The target is a GIY-YIG nuclease family protein from Lactobacillaceae. Its site is a mostly helical surface, mixing charged side chains with small nonpolar patches, and the binder is a nanobody.

Target sequence: MPTFDLKEPIIYKTDYNVETAGQLDNKIREKYVQDQEKRMLLTEYPTVYVINDPIDKKESQYTVYVGETNDIQRRTLQHLDADPKKRDDFFNFKNSKNVSMYVIGHEHFNKSMTLDIENRLMQYLSSVPAVKHLNNRRHNDQNKYYDSTEFDALFDQIWKKLGRNNKRLFPAL

Starting nanobody: QVQLVETGGGLVQPGGSLRLSCTASGFTVETRSMTWYRQAPGKQRELVAVIFKGDGKINYTDSVRGRFTISRDNTKNMVYLQMNSLKPEDTAVYYCNVLTEDSWGQGTQVTVSS

Co-folded model of the target and the binder:
């Protein structure tokens, strides 16, 4: 039972490619046409995202990139535009057919919290057997503008909800 | 010094057309992915179109697809946005931008009104 009234995190899953990236904001708005809060939290507020590419036909091993942004559509376009030889931490997802992305939003996200959510996701993913490649964590210099108990509870909900979508990539730990 | 200057905005009636121009200096538009964004009063800046470097792959936001065309002229080092069948909801300041840069110019005002 949660120790406070915390709304569930919002997780939006999408195909990740050049064709869909320019429509991302519109597709989110269409999906949540009756829910202005979810539209705003995913398209206008800080989000955390997980790009994942199964590297084998059985989808048993993955290349994963975790990031955070205030503008998911522009950031996705920038990932797709990147030169792998100059930004090797962005991985070359553009040439793969089955890349998807999870976009994670919550009303309590701020710059400090999204950086720490990003880092904890990478910590968890680094211990997942299915994760073959993972980007490096970034240092967080922000003051912690959130309650640490709330952070732990929210992260547990995020991980559990991701697991409902892909148990191999986000197993119970 | 990298500079982008947007021109070609103006007042136009619904159903009309405008061609926006983006003059680049200090870099070659062929080597960069170029975007048009727009911002209406009280709204966040939104993507209108992108033309990717290399093969020139193009993407448009759905609200302008079929009405707007992004293009570039590498010999003149310019990017264009041809806007046809204009609607009042297209009223905004339009910005040209390099996809990887976080530097914005003054833009050019487009007003679609009777």
């Amino acid at each position: 039972m949660p120790t406070f009234d915390l709304k569930e995190p919002i997780i939006y899953k999408t195909d990740y490619n050049v064709e869909t990236a320019g429509q991302l904001d519109n597709k989110i708005r269409e999906k949540y046409v009756q829910d202005q809060e979810k539209r705003m939290l995913l398209t206008e507020y800080p989000t955390v995202y997980v790009i994942n590419d199964p590297i084998d036909k059985k989808e048993s091993q993955y290349t994963v990139y975790v990031g955070e942004t205030n503008d998911i559509q522009r950031r996705t376009l920038q990932h797709l535009d990147a030169d792998p030889k100059k930004r090797d931490d962005f991985f070359n997802f553009k040439n793969s057919k089955n890349v998807s992305m999870y976009v994670i939003g919550h009303e309590h996200f701020n710059k400090s919290m999204t950086l720490d959510i990003e880092n904890r996701l990478m910590q968890y993913l680094s211990s997942v057997p299915a994760v073959k490649h993972l980007n490096n964590r970034r240092h967080n210099d922000q003051n912690k503008y959130y309650d640490s108990t709330e952070f732990d509870a929210l992260f547990d909900q995020i991980w559990k909800k991701l697991g409902r979508n892909n148990k191999r990539l986000f197993p119970a730990l | 010094q990298v500079q982008l200057v947007e021109t070609g905005g103006g007042l136009v009636q619904p159903g009309g057309s405008l061609r926006l121009s983006c003059t680049a200096s200090g870099f070659t538009v062929e080597t960069r992915s170029m975007t048009w964004y727009r911002q209406a009063p009280g709204k966040q800046r939104e993507l209108v179109a992108v033309i990717f470097k290399g093969d020139g792959k193009i993407n448009y936001t759905d609200s302008v697809r079929g009405r707007f065309t992004i293009s570039r002229d590498n010999t003149k080092n310019m990017v264009y946005l041809q806007m046809n069948s204009l609607k009042p909801e297209d009223t905004a300041v339009y910005y040209c931008n390099v996809l990887t840069e976080d530097s914005w110019g003054q833009g050019t005002q487009v007003t679609v009104s009777s």

All structures and binding outcomes here come from computation rather than measurement. Numbering runs sequentially along each chain, without an antibody scheme.

In the starting design, our first lead, the binder's CDR3 lies against target Arg74, Leu77, Gln78 and Asp81. CDR1 also reaches Asp81, while CDR2 spans from there to target Val18, Glu19 and Gln23.

What happens with S33H, N59H and N97D, one mutation in each CDR?

Result: A large predicted loss. In the current lead, binder Ser33 hydrogen-bonds to target Asp81, Asn59 to Gln23 and the backbone of Val18 and Glu19, and Asn97 to Arg74. The mutant cannot be placed reliably, so its contacts are unknown.

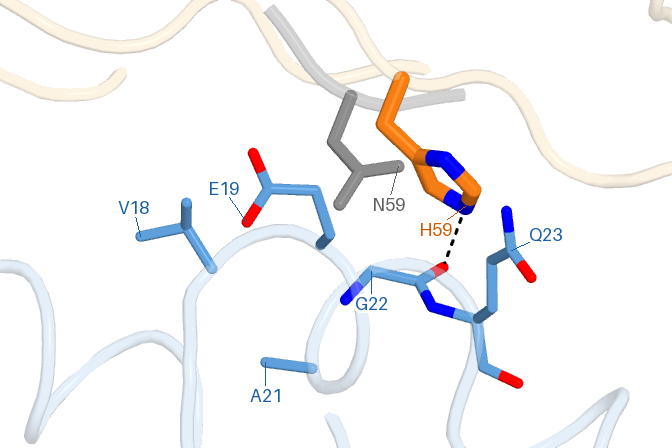
Binder mutation N59H near target Val18, Glu19 and Gln23, with the old side chain gray, the new one orange and target residues blue. Here and below, any dashes link polar atoms that lie close in one sampled model; a bond that most other predictions lack is treated as absent in the text.

How does CDR2 respond to F52M, K57L and N59Y?

Result: The mutant scores below the current lead. Binder Met52 keeps Phe52's contact with target Asp81 but not with Val18. Leu57 trades a salt bridge to target Glu19 for packing against Val18, and Tyr59 rests on target Gly22 without asparagine's hydrogen bonds. The new packing may not repay the lost polar bonds.

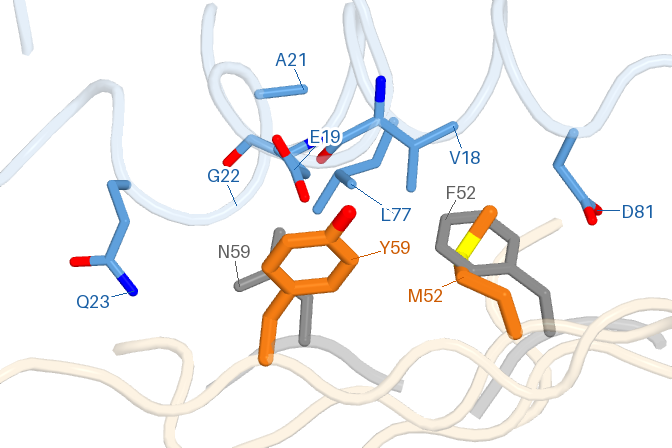
N59Y and F52M with target Val18, Gly22 and Asp81.

What if S33N in CDR1 accompanies V50W and N59M in CDR2?

Result: This mutant is predicted to bind much more weakly. Binder Val50 has no lasting target contact, and tryptophan adds considerable bulk there while the hydrogen-bonding side chains at 33 and 59 also change. With no dependable model of the complex, the cause stays open.

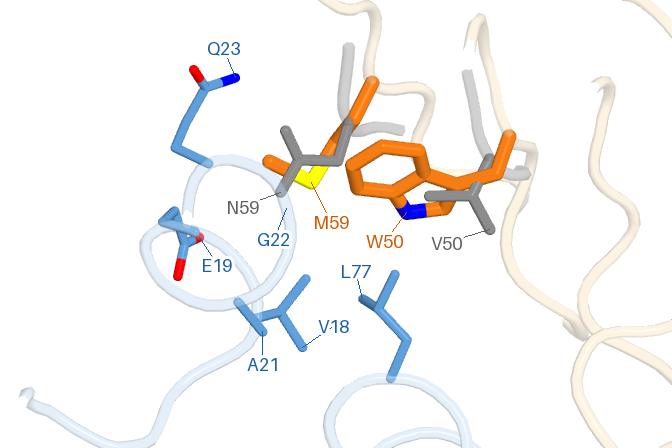
N59M and V50W with target Glu19, Gly22 and Leu77.

Where do S33R, V50I and K57I take us?

Result: Far below the current lead in score. Arginine might seem a natural partner for target Asp81, but it is much longer than serine, and binder Ile57 cannot form lysine's salt bridge to target Glu19. No trustworthy arrangement emerges to test either concern.

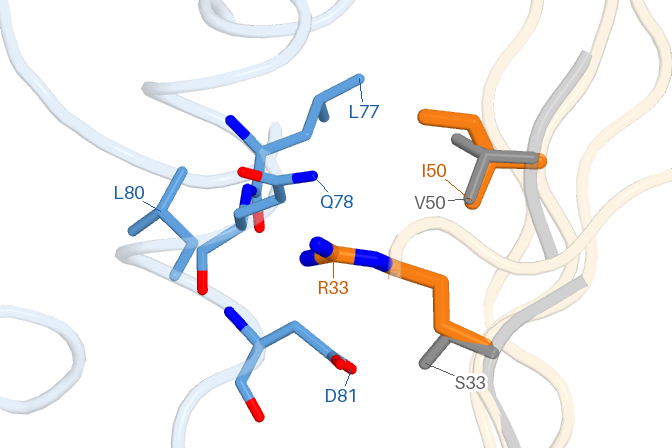
S33R and V50I, laid onto the lead's pose, near target Leu77 and Asp81.

What should we expect from N59D with the CDR3 mutations N97D and V98W?

Result: A predicted loss. Binder Asp97 gains a salt bridge to target Arg74, but that arginine loses its hydrogen bonds to framework Tyr37 and the binder's backbone at 98. Asp59 still bonds to target Gln23 but not to the nearby backbone, and binder Lys53 loses its salt bridge to target Asp81. The new charge pair apparently cannot offset these disruptions.

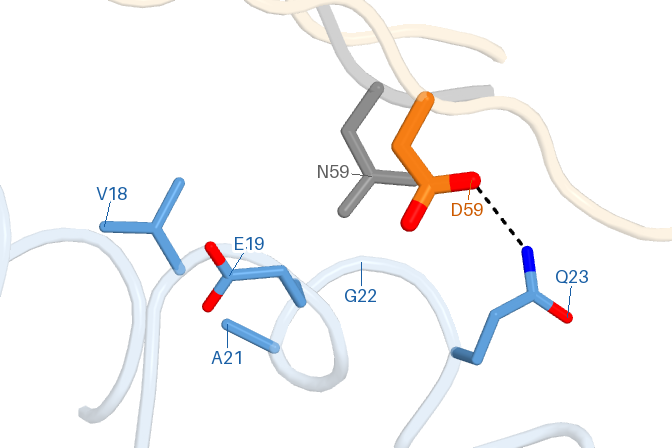
N59D beside target Gly22 and Gln23.

How does S33D fare alongside L99Y and E101Y in CDR3?

Result: Predicted binding is far weaker. The mutant has no reliable placement, but in the current lead's geometry, binder Asp33 would face the like charge of target Asp81. Tyrosine may also fit poorly where binder Leu99 nestles against target Leu77, Gln78 and Asp81.

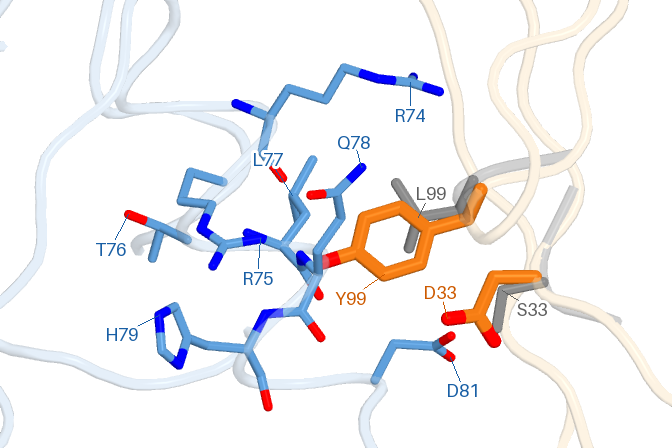
L99Y and S33D, overlaid on the lead's pose, with target Leu77, Gln78 and Asp81.

What do K57F, N59L and E101K do together?

Result: The score is essentially unchanged, and the current lead stays. Binder Phe57 and Leu59 replace polar bonds with packing against target Val18 and Gly22, respectively. Lys101 keeps the backbone hydrogen bond to target Arg74, a bond that needs no particular side chain. Arg74 gains a salt bridge to binder Asp102 but loses Tyr37, Val98 and Trp104 as partners, so gains and losses may cancel.

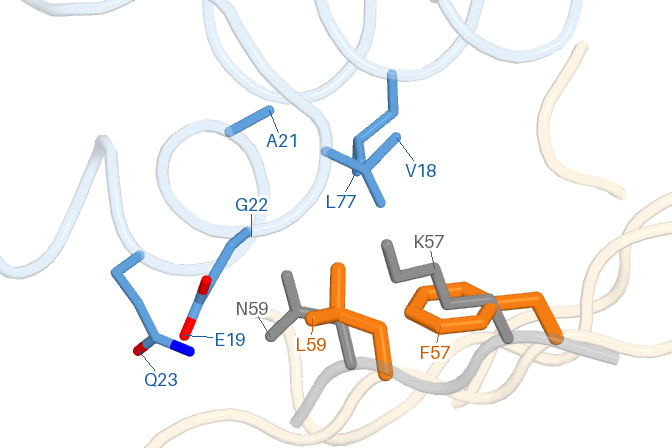
N59L and K57F with target Val18, Glu19 and Gly22.

What about S33H and T35I in CDR1, together with L99F?

Result: The mutant scores far below the current lead. Binder Thr35 only grazes target Arg74, whereas Ser33 and Leu99 both engage target Asp81. Rings at both positions could crowd that spot, though the modelled complex is too uncertain to tell.

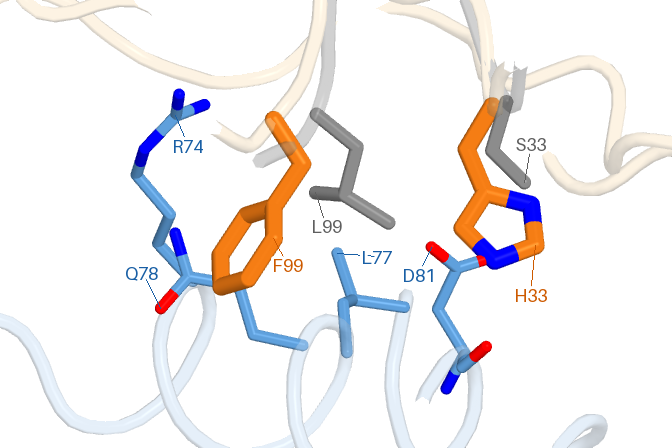
L99F and S33H, superimposed on the lead's pose, near target Gln78 and Asp81.

How do S33R, L99I and E101L compare with the current lead?

Result: They bring a large predicted loss. Isoleucine keeps binder position 99 nonpolar but branches closer to the backbone, and arginine again replaces the small Ser33. Either could disturb the fit around target Asp81, but no convincing placement is found.

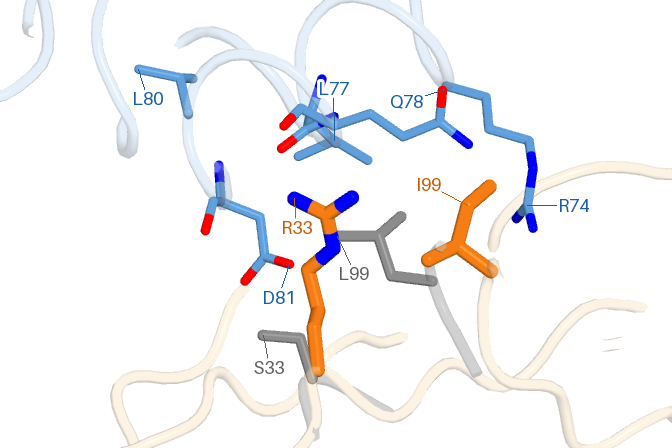
L99I and S33R, set onto the lead's pose, with target Leu77 and Asp81.

What follows from K53T, N59T and E101K?

Result: Much weaker predicted binding. Binder Lys53, in CDR2, holds target Asp81 through a salt bridge and a hydrogen bond to its backbone. Short, neutral threonine cannot supply that bridge, a plausible cause, although the mutant's own contacts remain unresolved.

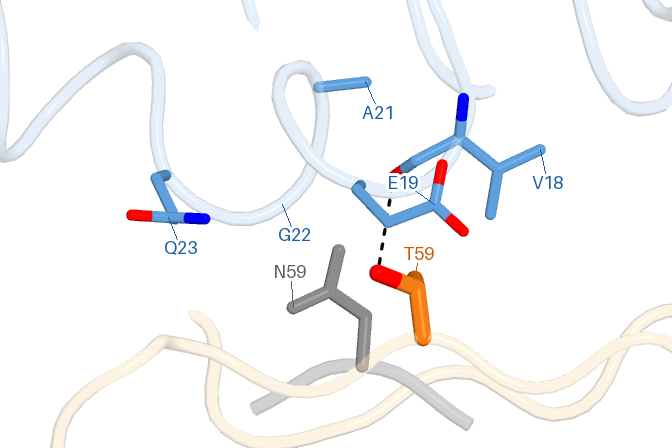
N59T near target Val18, Glu19 and Gln23.

And if N59T comes with V50L and the CDR3 mutation T100L?

Result: The mutant is predicted to bind more tightly and becomes the current lead, carrying all three mutations forward. Binder Thr59 hydrogen-bonds to target Glu19 and the Val18 backbone, while Leu50 brushes target Leu77. Where Thr100 made only glancing contact, Leu100 lies against target Arg74 and Gln78 and bonds to Arg74 through its backbone. The binder shifts, bringing its Phe52 and Asp55 to target Lys94 while giving up framework contacts at Tyr37, Gln44 and Thr61. Added packing may explain the gain, but no single mutation can be credited.

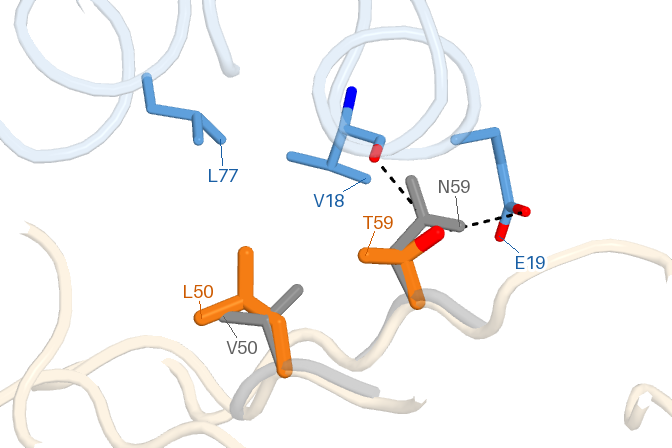
N59T and V50L with target Val18, Glu19 and Leu77, the old binder laid onto the new pose.

From this lead, what do F52Q, T59M and the reversion L100T produce?

Result: A predicted gain, making this mutant the current lead. Binder Met59 lies across target Glu19 and Gly22, where glycine's lack of a side chain plausibly leaves room for flexible methionine. Gln52 and Thr100 give up most of their predecessors' packing. The binder shifts again, releasing target Lys94 and Asn95, while framework Tyr37 regains target Arg74 and framework Gln44 meets target Thr43 and Glu44. This seating may outweigh the lost contacts.

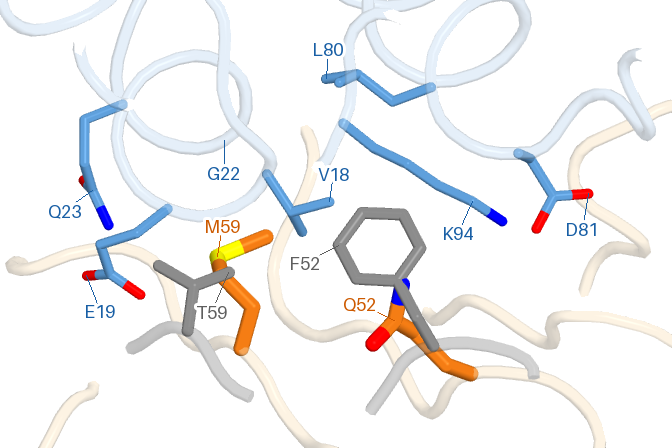
T59M and F52Q with target Val18, Glu19, Gly22 and Lys94.

What is the effect of L50W, L99I and E101N?

Result: The mutant scores far below the current lead. Binder Trp50 reaches target Val18, and Ile99 and Asn101 keep their backbone hydrogen bonds. However, Ile99 no longer packs against target Gln78, Met59 leaves target Gly22, and Asn97 lets go of target Arg74. Altered side-chain shapes may be unsettling their neighbours.

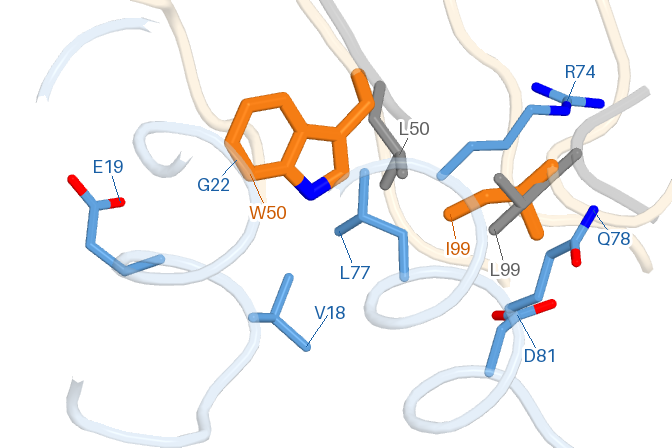
L99I and L50W with target Val18, Leu77 and Gln78.

What if T31D in CDR1 joins the reversions L50V and M59N?

Result: The predicted loss is large. Binder position 31 makes no stable contact before or after. Val50 loses the light touch on target Leu77, and Asn59 meets target Gly22 without recovering its original hydrogen bonds. The salt bridge from binder Lys53 to target Asp81 also goes. This suggests that Leu50, Met59 or both support the fit, though Asp31 could act indirectly.

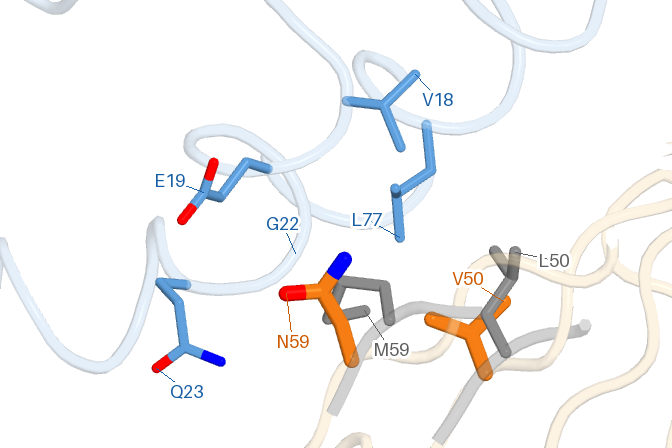
M59N and L50V with target Glu19, Gly22 and Leu77.

How does the current lead take S33H, N97D and L99H?

Result: The mutant is predicted to bind far more weakly. Binder Asp97 again forms a salt bridge with target Arg74, but His33 presses against target Asp81 without serine's hydrogen bond, and His99 loses the backbone bonds to target Arg74 and Gln78. Binder Tyr37, Lys53 and Asp62 lose hydrogen bonds too, suggesting a disturbance across the interface.

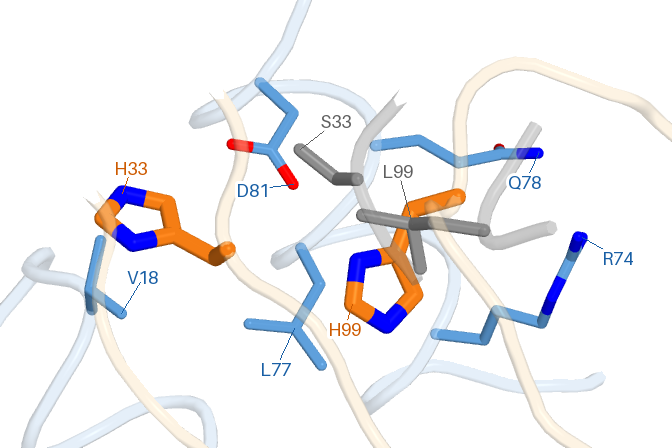
L99H and S33H with target Arg74, Gln78 and Asp81.

The best design is therefore the lead produced by F52Q, T59M and L100T. It differs from the start by V50L, F52Q and N59M, scores far above it, and has a confidently predicted interface.

Final sequence: QVQLVETGGGLVQPGGSLRLSCTASGFTVETRSMTWYRQAPGKQRELVALIQKGDGKIMYTDSVRGRFTISRDNTKNMVYLQMNSLKPEDTAVYYCNVLTEDSWGQGTQVTVSS

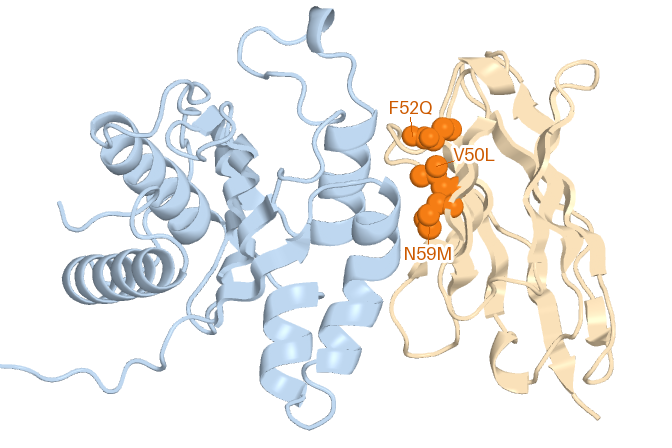
The final complex, with the target pale blue, the binder pale orange and the side chains changed by V50L, F52Q and N59M as orange spheres.

What, then, does this target want? At target Asp81, the predictions favor a small hydrogen-bonding serine at binder position 33 and a positive lysine at 53, with Leu99 fitted against target Leu77, Gln78 and Asp81. Around target Arg74, they favor the binder's neutral Asn97, aromatic Tyr37 and Trp104, and hydrogen bonds from the CDR3 backbone. Elsewhere, framework Gln44 holds target Arg29, Thr43 and Glu44, the binder's backbone at 60 and 62 holds target Gln23, and framework Arg65 pairs with target Glu19.

In CDR2, the favored combination is flexible Met59 over target Glu19 and Gly22, medium-sized Leu50 and polar Gln52. Context matters, since methionine and threonine at 59 each appear in both predicted gains and losses. The predictions argue against replacing binder Ser33, Lys53 or Leu99, and against tryptophan at 50 or aspartate at 97, although none of these mutations is tested alone.